Designing a minibinder for a Streptomyces TetR/AcrR regulator

A binder for this site must cover a largely greasy, helical surface that is interrupted by polar and charged groups. Burying nonpolar side chains is generally favorable, but a polar group that loses its water needs a new partner. The target is a TetR/AcrR family transcriptional regulator from Streptomyces, and the binder is a helical protein of 92 residues.

Target sequence: MVRQERSERTRRNLIRAASTVFDQTGYEGATLAAISDRAQVTKGALFFHFSAKSDLARAVQAEACVTSDAALVKLTRRETPAFETATAMAHALVGLLETDMTVRAGARLAREIRTPDDPSLHCHLNWLDALHGVLDRARSDGSLLPGVDVRAAAVLMLSMITGITSLPRLPVGPASSGPPPPPPPRHAPGPRFPRENGDLWLTRMLHLTRPALSDLPAD

Starting binder: MFKEKLKKKLEKVSKKDDEKSQIIALTIILILNLKDILEFQPKKKNKDIIKYLEKNLIKKFFKKYKDPEVQKLFKKAMKNLAKLLKKAIKKK

Backbone model:
Amino acid sequence: MVRQERSERTRRNLIRAASTVFDQTGYEGATLAAISDRAQVTKGALFFHFSAKSDLARAVQAEACVTSDAALVKLTRRETPAFETATAMAHALVGLLETDMTVRAGARLAREIRTPDDPSLHCHLNWLDALHGVLDRARSDGSLLPGVDVRAAAVLMLSMITGITSLPRLPVGPASSGPPPPPPPRHAPGPRFPRENGDLWLTRMLHLTRPALSDLPAD
Amino acid sequence: MFKEKLKKKLEKVSKKDDEKSQIIALTIILILNLKDILEFQPKKKNKDIIKYLEKNLIKKFFKKYKDPEVQKLFKKAMKNLAKLLKKAIKKK
Repeated sequence: MVRQERSERTRRNLIRAASTVFDQTGYEGATLAAISDRAQVTKGALFFHFSAKSDLARAVQAEACVTSDAALVKLTRRETPAFETATAMAHALVGLLETDMTVRAGARLAREIRTPDDPSLHCHLNWLDALHGVLDRARSDGSLLPGVDVRAAAVLMLSMITGITSLPRLPVGPASSGPPPPPPPRHAPGPRFPRENGDLWLTRMLHLTRPALSDLPAD
Repeated sequence: MFKEKLKKKLEKVSKKDDEKSQIIALTIILILNLKDILEFQPKKKNKDIIKYLEKNLIKKFFKKYKDPEVQKLFKKAMKNLAKLLKKAIKKK
């Protein structure tokens, strides 16, 4: 009982550490040494749980799928037109990709590992299936325009989600050990680049594409 | 080649805050990621998806936004994407 609980805790700690390392370096750049060091466990303890870097990658992908699927399932329980559920799913996925290191790492791994052993571990395929299902409902409940190709709409939405989250910007993470940077001077010449927000970019992309997909009013 | 040209243009326009630059950036992001997503799907259906997006998004979507640069960029990108997917099908 206690031995099994300690072993499970170590396994979860390794998955969290691996998520951080994979998110920062990608699959090829990650080493088992960096992961064991971050988890503050020996390499022997790591090897007890995972035989190879690819086993850790699969575990990170599985956890990313569990987390993102649970968030999407919650949205399907709401009494709203199904197209609004689809846009809410897109916002939730962008939010997870910005704030959840395991979801971000799992999505990155799915793009980088060219020969996946298990397609169910590819988060973007799970998300595509979920979007397709909810957009099928949107066709049935009339919130999707007649004649819209449901699969094309799902591919379009997933492209927005993955594309927005791959824009070059600094991740928003814990504050550094020093004080936060000062705000920019108000008198600075020309406009300053605002902090990029995936939610804002997605709203703009949906605004551009929504007239081809739905009669429902935006926001 | 084409992908690298789009990435360079994305870097330039993403630094600007005007609406036209934002529309161009969003269009490039969409194009770059459509390719990646379609490569994980059955290739026969990908032609139908590309045809639908080209005809219907250009026809309905960009009519409201009368910006010929955006319409030209999207149309050219979808044709190049269809060409690349045809090559991938031949190679298996």

All structures and binding effects here come from a model, and experiments might show something different.

At the start, the binder's helix 2 lies against target residues including Leu156, Ser159, Gly163 and Trp201, while its helix 3 reaches from the target's Val148 and Ala152 to Pro211. Every mutation is made in the binder, and each mutant is compared with the parent, the best design up to that point.

1. What does Y52H/F61Y do in helix 3? Predicted affinity is essentially unchanged, and the parent stays. His52 keeps the tyrosine's contacts with target Val148, Asp149 and Ala152, including the hydrogen bond to the Asp149 backbone. Binder Tyr61 gives up contact with target Thr209 but hydrogen-bonds to the backbone of Leu208. Both replacements remain aromatic, which may explain the tolerance.

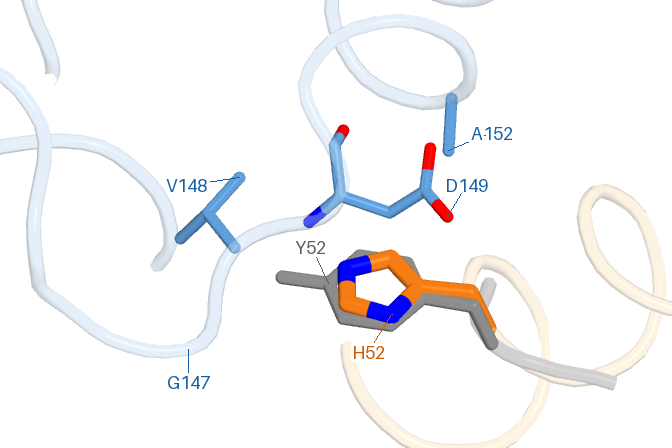
Y52H beside target Val148, Asp149 and Ala152, with the old side chain gray, the new one orange and target residues blue. Throughout, dashed lines are the polar contacts of just the one model drawn; the text counts only contacts that most of the models share.

2. How does I37T/K87E fare? It is a better predicted binder and becomes the parent. In helix 2, Ile37 rested against target Leu158 and Ser159; Thr37 keeps Leu158, adds Val155 and hydrogen-bonds to Ser159. Binder position 87, in helix 4, makes no lasting target contact with either charge. Threonine's methyl and hydroxyl plausibly suit this mixed patch, though the two mutations are not tested separately.

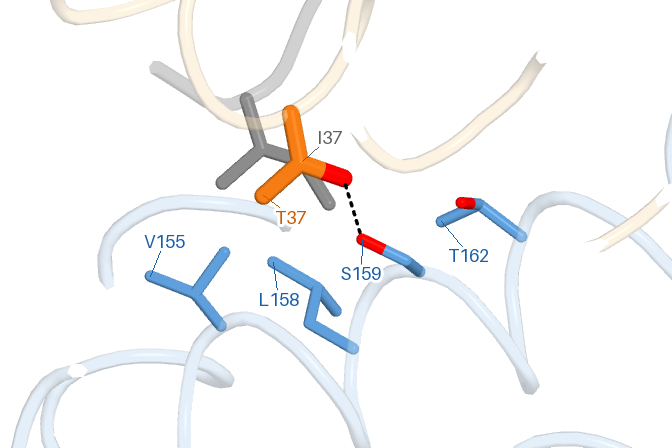
I37T with target Val155, Leu158, Ser159 and Thr162.

3. What follows from L26E/L53N? Predicted affinity falls steeply, and the model cannot place the mutant reliably. In the parent, Leu26 of helix 2 sits against target Trp201, Arg204, Met205 and Leu208, and Leu53 of helix 3 against target Ala152. Putting a charge and an amide on these mostly nonpolar surfaces is probably costly, but either mutation could be responsible.

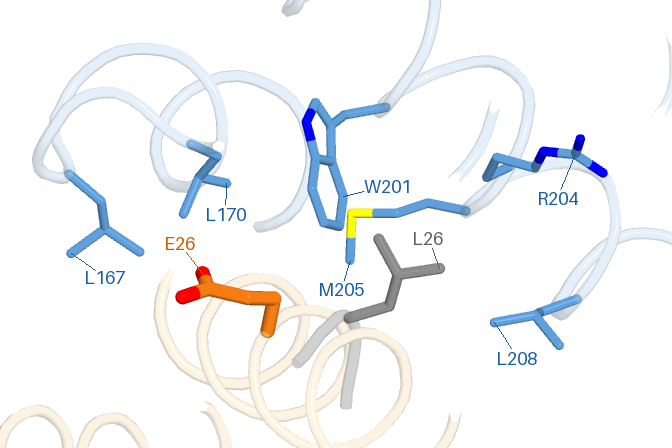
L26E, laid onto the parent's pose, among target Trp201, Arg204, Met205 and Leu208.

4. What is the effect of D48N in helix 3? Predicted affinity rises, and the mutation is kept. Asp48 had no persistent contact, and Asn48 only grazes target Asp149, so the likely benefit is the removal of a negative charge near another. Elsewhere, binder Leu26 gains target Met160, while binder Tyr52 loses its hydrogen bond to the target's Asp149 backbone.

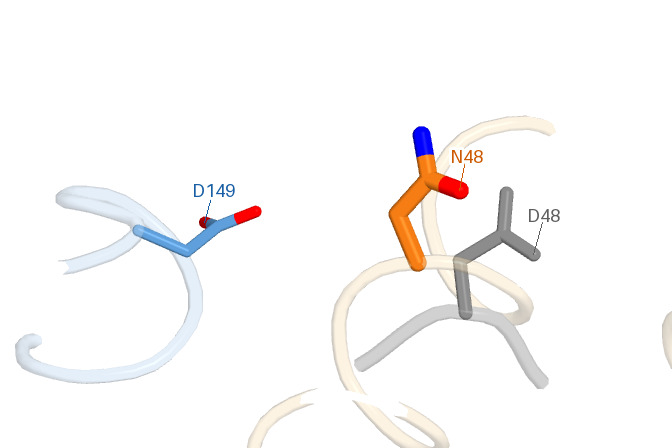
D48N near target Asp149.

5. How does D17E, in the loop before helix 2, compare? It is a much poorer predicted binder and is dropped. Asp17 brushed target Arg204, whereas Glu17 holds no regular contact. Binder Ser14 also loses target Trp201, and binder Gln22 loses target Arg204. The charge is the same, so the extra methylene may disturb the loop, although these contacts hardly account for so large a loss.

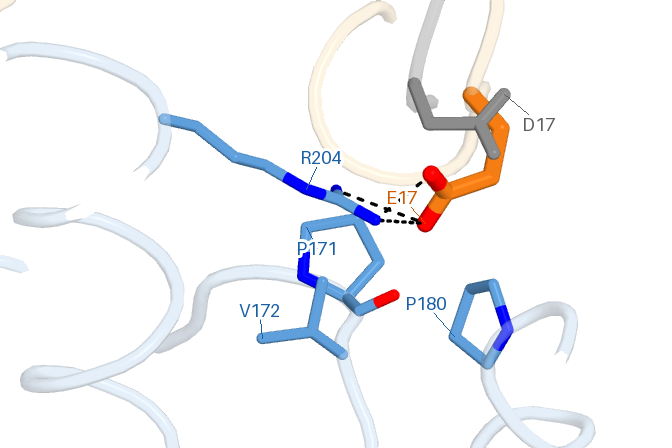
D17E with target Pro171, Val172, Pro180 and Arg204.

6. What happens with Q41L, in the loop after helix 2? Predicted affinity falls, so the parent is retained. Leu41 keeps the glutamine's contact with target Leu128 and adds Val155, but the binder shifts position. Its Leu26 gains target Trp201 and Arg204, while its Leu10, Ser14 and Gln22 lose target Leu167, Trp201 and Arg204, respectively. The added local packing apparently fails to pay for the rearrangement.

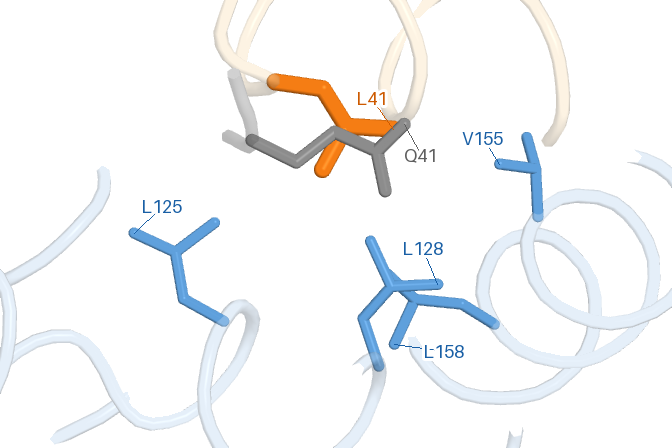
Q41L with target Leu125, Leu128, Val155 and Leu158, the old binder laid onto the new pose.

7. Where does D17R/L57M leave the design? This mutant is a poorer predicted binder and is set aside. The loop's Asp17 lightly touched target Arg204, and Leu57 of helix 3 lightly touched target Leu156 and Thr209; neither replacement keeps a stable contact. Binder Leu26 also loses target Leu208. Charge repulsion may contribute, but it cannot be the whole story at position 17, since glutamate did more harm.

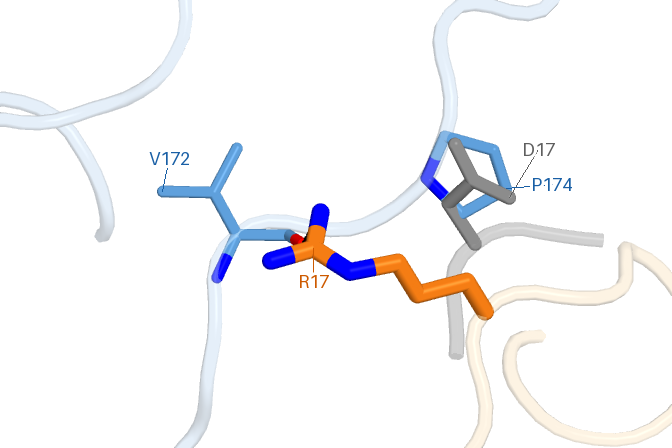
D17R with target Val172 and Pro174, the old binder laid onto the new pose.

8. What does K16L/A25W bring? Predicted affinity falls sharply, and neither mutation is kept. Lys16 in the loop skimmed target Trp201 and Arg204, and Ala25 in helix 2 lay against that tryptophan. Both new side chains lack lasting contacts, and the binder moves, with its Ser14, Ile23 and Leu26 losing target Trp201, Leu208 and Met160. An indole may be too large for the alanine's space, though K16L could share the blame.

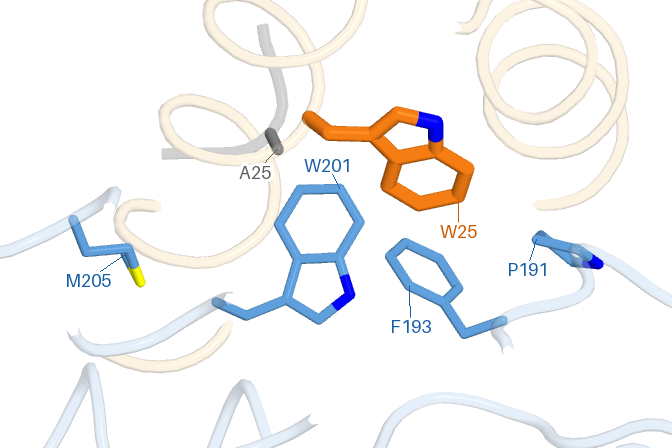
A25W with target Pro191, Phe193, Trp201 and Met205.

9. How does Q41R perform? It is a poorer predicted binder, leaving the parent in place. Arg41 trades the glutamine's contact with target Leu128 for Leu125 and forms a salt bridge with target Asp129. As with leucine here, the pose changes and binder Ser14 loses target Trp201; binder Leu26 also loses target Met160. Glutamine seems to support a better overall placement than either substitute.

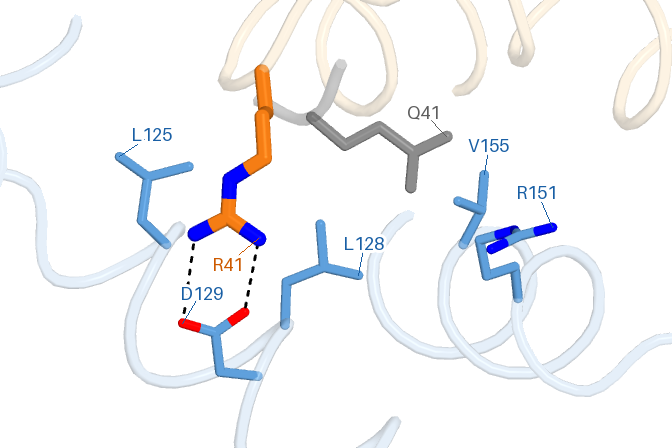
Q41R with target Leu125, Leu128, Asp129, Arg151 and Val155.

10. What comes of F40Y at the end of helix 2? Predicted affinity rises, making this the new parent. Phe40 leaned on target His124. Tyr40 keeps that contact, hydrogen-bonds to the histidine and also meets target Leu125 and Leu158, while binder Gln41 gains a hydrogen bond to target Arg151. Tyrosine probably fits because it offers a ring to the leucines and a hydroxyl to the histidine.

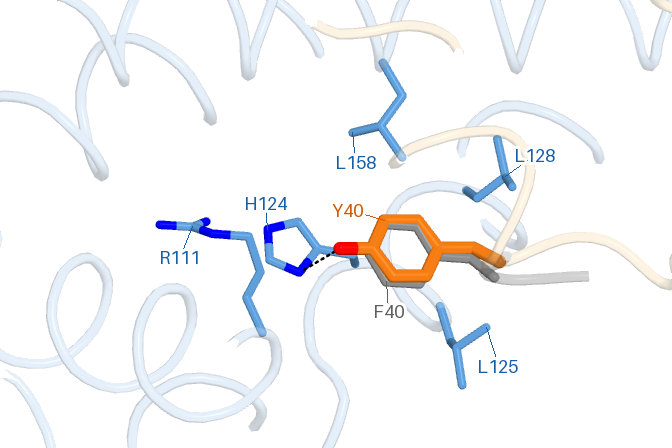
F40Y with target His124, Leu125, Leu128 and Leu158.

11. What is the result of L34T/I49W? The mutant is a far poorer predicted binder, with no trustworthy placement on the target, and is discarded. Leu34 in helix 2 made glancing contact with target Val155 and Ser159, and Ile49 in helix 3 fitted against target Arg151, Ala152 and Val155. Threonine may weaken the helix or its packing, and tryptophan may crowd the interface; their effects cannot be separated.

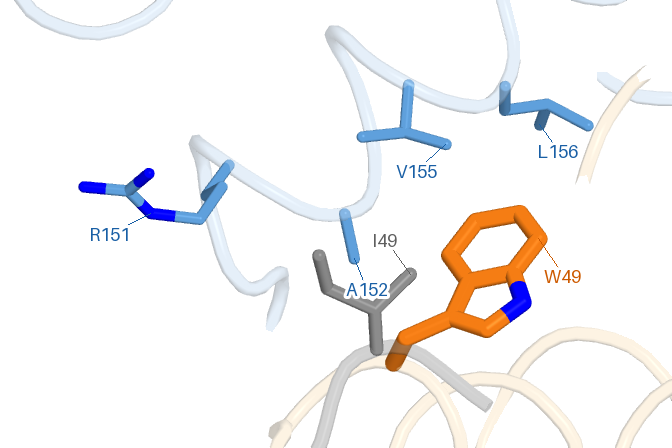
I49W with target Arg151, Ala152, Val155 and Leu156.

12. How does S14V/K60G turn out? It is a better predicted binder, and both mutations are carried forward. In helix 1, Val14 keeps the serine's contacts with target Leu170 and Trp201 and adds Pro171. In helix 3, Lys60 grazed target Ser214 and Asp215, while Gly60 grazes Pro211 and Ala212. Binder Leu34 also settles against target Val155 and Ser159, and binder Leu53 gains target Leu156. Valine plausibly suits its nonpolar surroundings, but losing the lysine may also help.

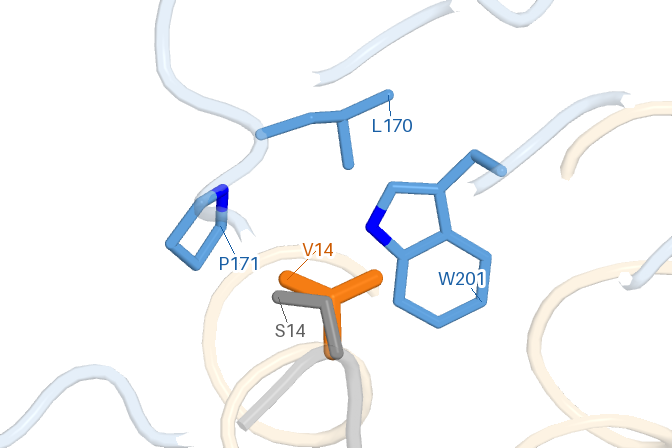
S14V with target Leu170, Pro171 and Trp201.

13. What does D17L/L30R do? Predicted affinity falls heavily, no dependable pose emerges, and the parent stands. By now the loop's Asp17 forms a salt bridge with target Arg204, which leucine cannot make. Leu30 in helix 2 rests on target Leu156, where arginine would bring a long, charged side chain into a greasy region. Either change could plausibly cause the loss.

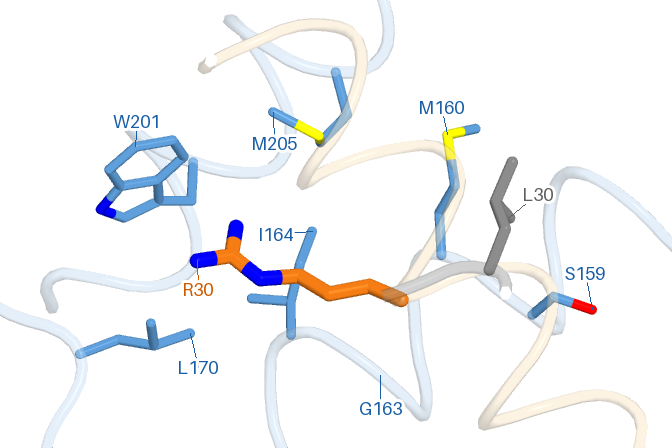
L30R, laid onto the parent's pose, with target Ser159, Met160, Gly163, Ile164 and Met205.

14. What is the effect of L34I in helix 2? Predicted affinity holds about level, and leucine is retained. Ile34 meets the same target residues, Val155 and Ser159, though more lightly, and binder Gln41 loses target Val155. The position seems to accept either branching pattern in a nonpolar side chain of this size.

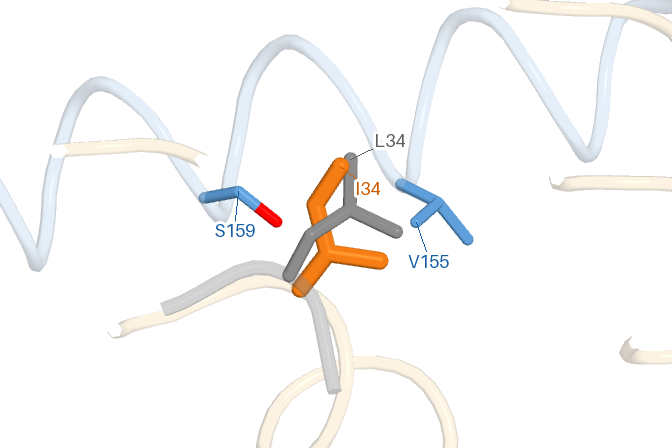
L34I with target Val155 and Ser159.

15. How does D17E/G60N compare? It is a much poorer predicted binder and goes no further. Glu17 preserves the loop's salt bridge to target Arg204, and Asn60 in helix 3 sits more firmly against target Pro211 and Ala212 than glycine did, though binder Leu57 loses target Leu156. The contacts do little to explain the outcome. D17E is the main suspect because it was damaging alone in an earlier parent, but G60N may contribute.

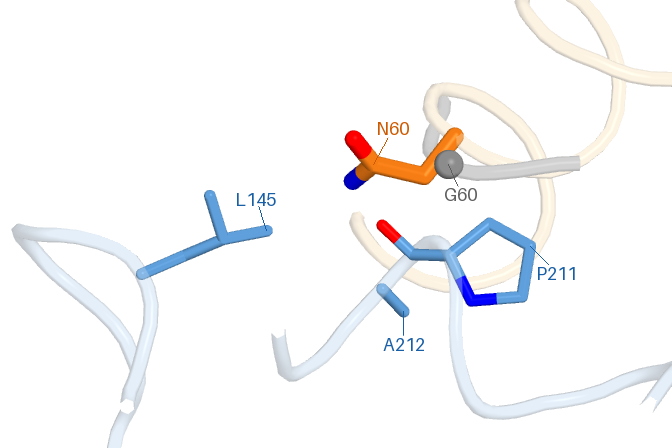
G60N with target Leu145, Pro211 and Ala212.

16. What follows from K45D/Y52F in helix 3? Predicted affinity hardly moves, so neither mutation is adopted. Lys45 only brushed target Arg151, whereas Asp45 forms a salt bridge with it. Phe52 keeps the contacts with target Val148, Asp149 and Ala152 but lacks the hydrogen bond the parent's tyrosine again makes to the Asp149 backbone. Binder Asn56 also loses its bond to the target's Ala212 backbone. Gains and losses may cancel, or each may be small.

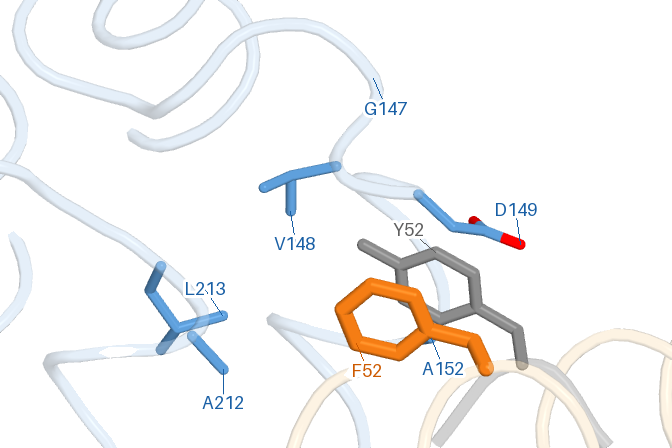
Y52F with target Val148, Asp149, Ala152, Ala212 and Leu213.

17. What does K9E do in helix 1? It is about as good a predicted binder as the parent, which is kept. Neither Lys9 nor Glu9 makes a sustained target contact, which probably explains why reversing the charge matters so little.

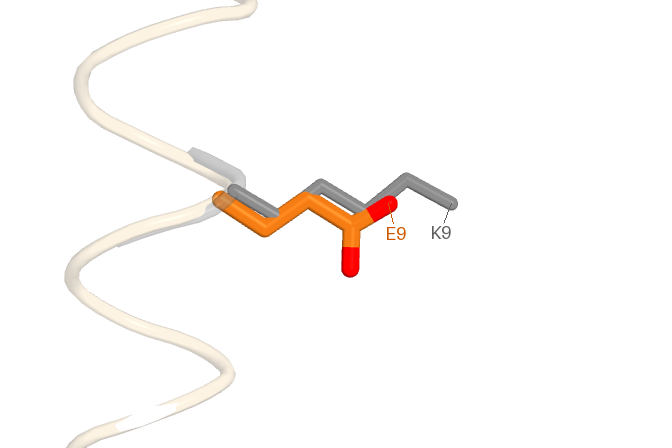
K9E, with no target residue close enough to be drawn.

The best design is mutant 12, which carries S14V/I37T/F40Y/D48N/K60G/K87E. It is a far better predicted binder than the starting design, and its interface is modelled with confidence.

Final binder: MFKEKLKKKLEKVVKKDDEKSQIIALTIILILNLKDTLEYQPKKKNKNIIKYLEKNLIKGFFKKYKDPEVQKLFKKAMKNLAKLLKEAIKKK

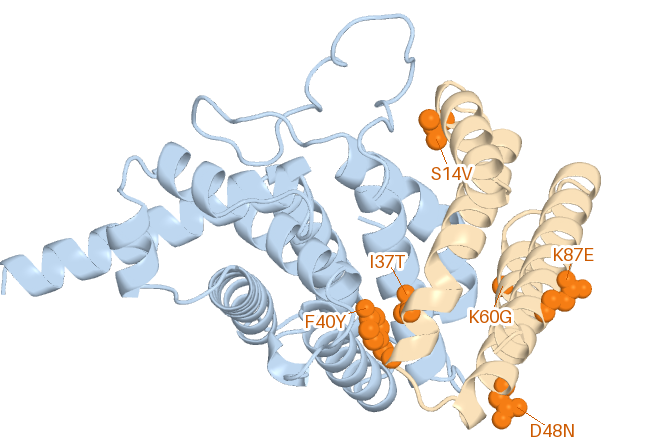
The whole final complex, with the target pale blue, the binder pale orange and side chains that differ from the start as orange spheres.

What does this target want from a binder? The predictions favor a nonpolar core along helices 2 and 3. Binder Leu26 covers target Met160, Met205, Leu208 and Thr209, while binder Leu30, Leu34, Ile49, Leu53 and Leu57 cover the surface around target Ala152, Val155 and Leu156. Near target Trp201, the preferred design has small nonpolar side chains, Val14 and Ala25. Position 52 accepts several aromatic rings against target Val148 and Ala152.

Around that core, the predictions favor well-matched polar groups: binder Thr37 bonding to target Ser159, binder Tyr40 to target His124, and binder Gln41 to target Arg151, with neutral asparagine at binder position 48 near target Asp149. Aspartate is the preferred residue at binder position 17, opposite target Arg204, since every mutant that replaces it has lower predicted affinity, even with glutamate.

The predictions argue against charged or polar replacements for the core leucines and against tryptophan at binder positions 25 and 49, although each of these is seen only in a double mutant. They also disfavor leucine or arginine at position 41, where a new local contact comes with a shifted pose and weaker predicted binding.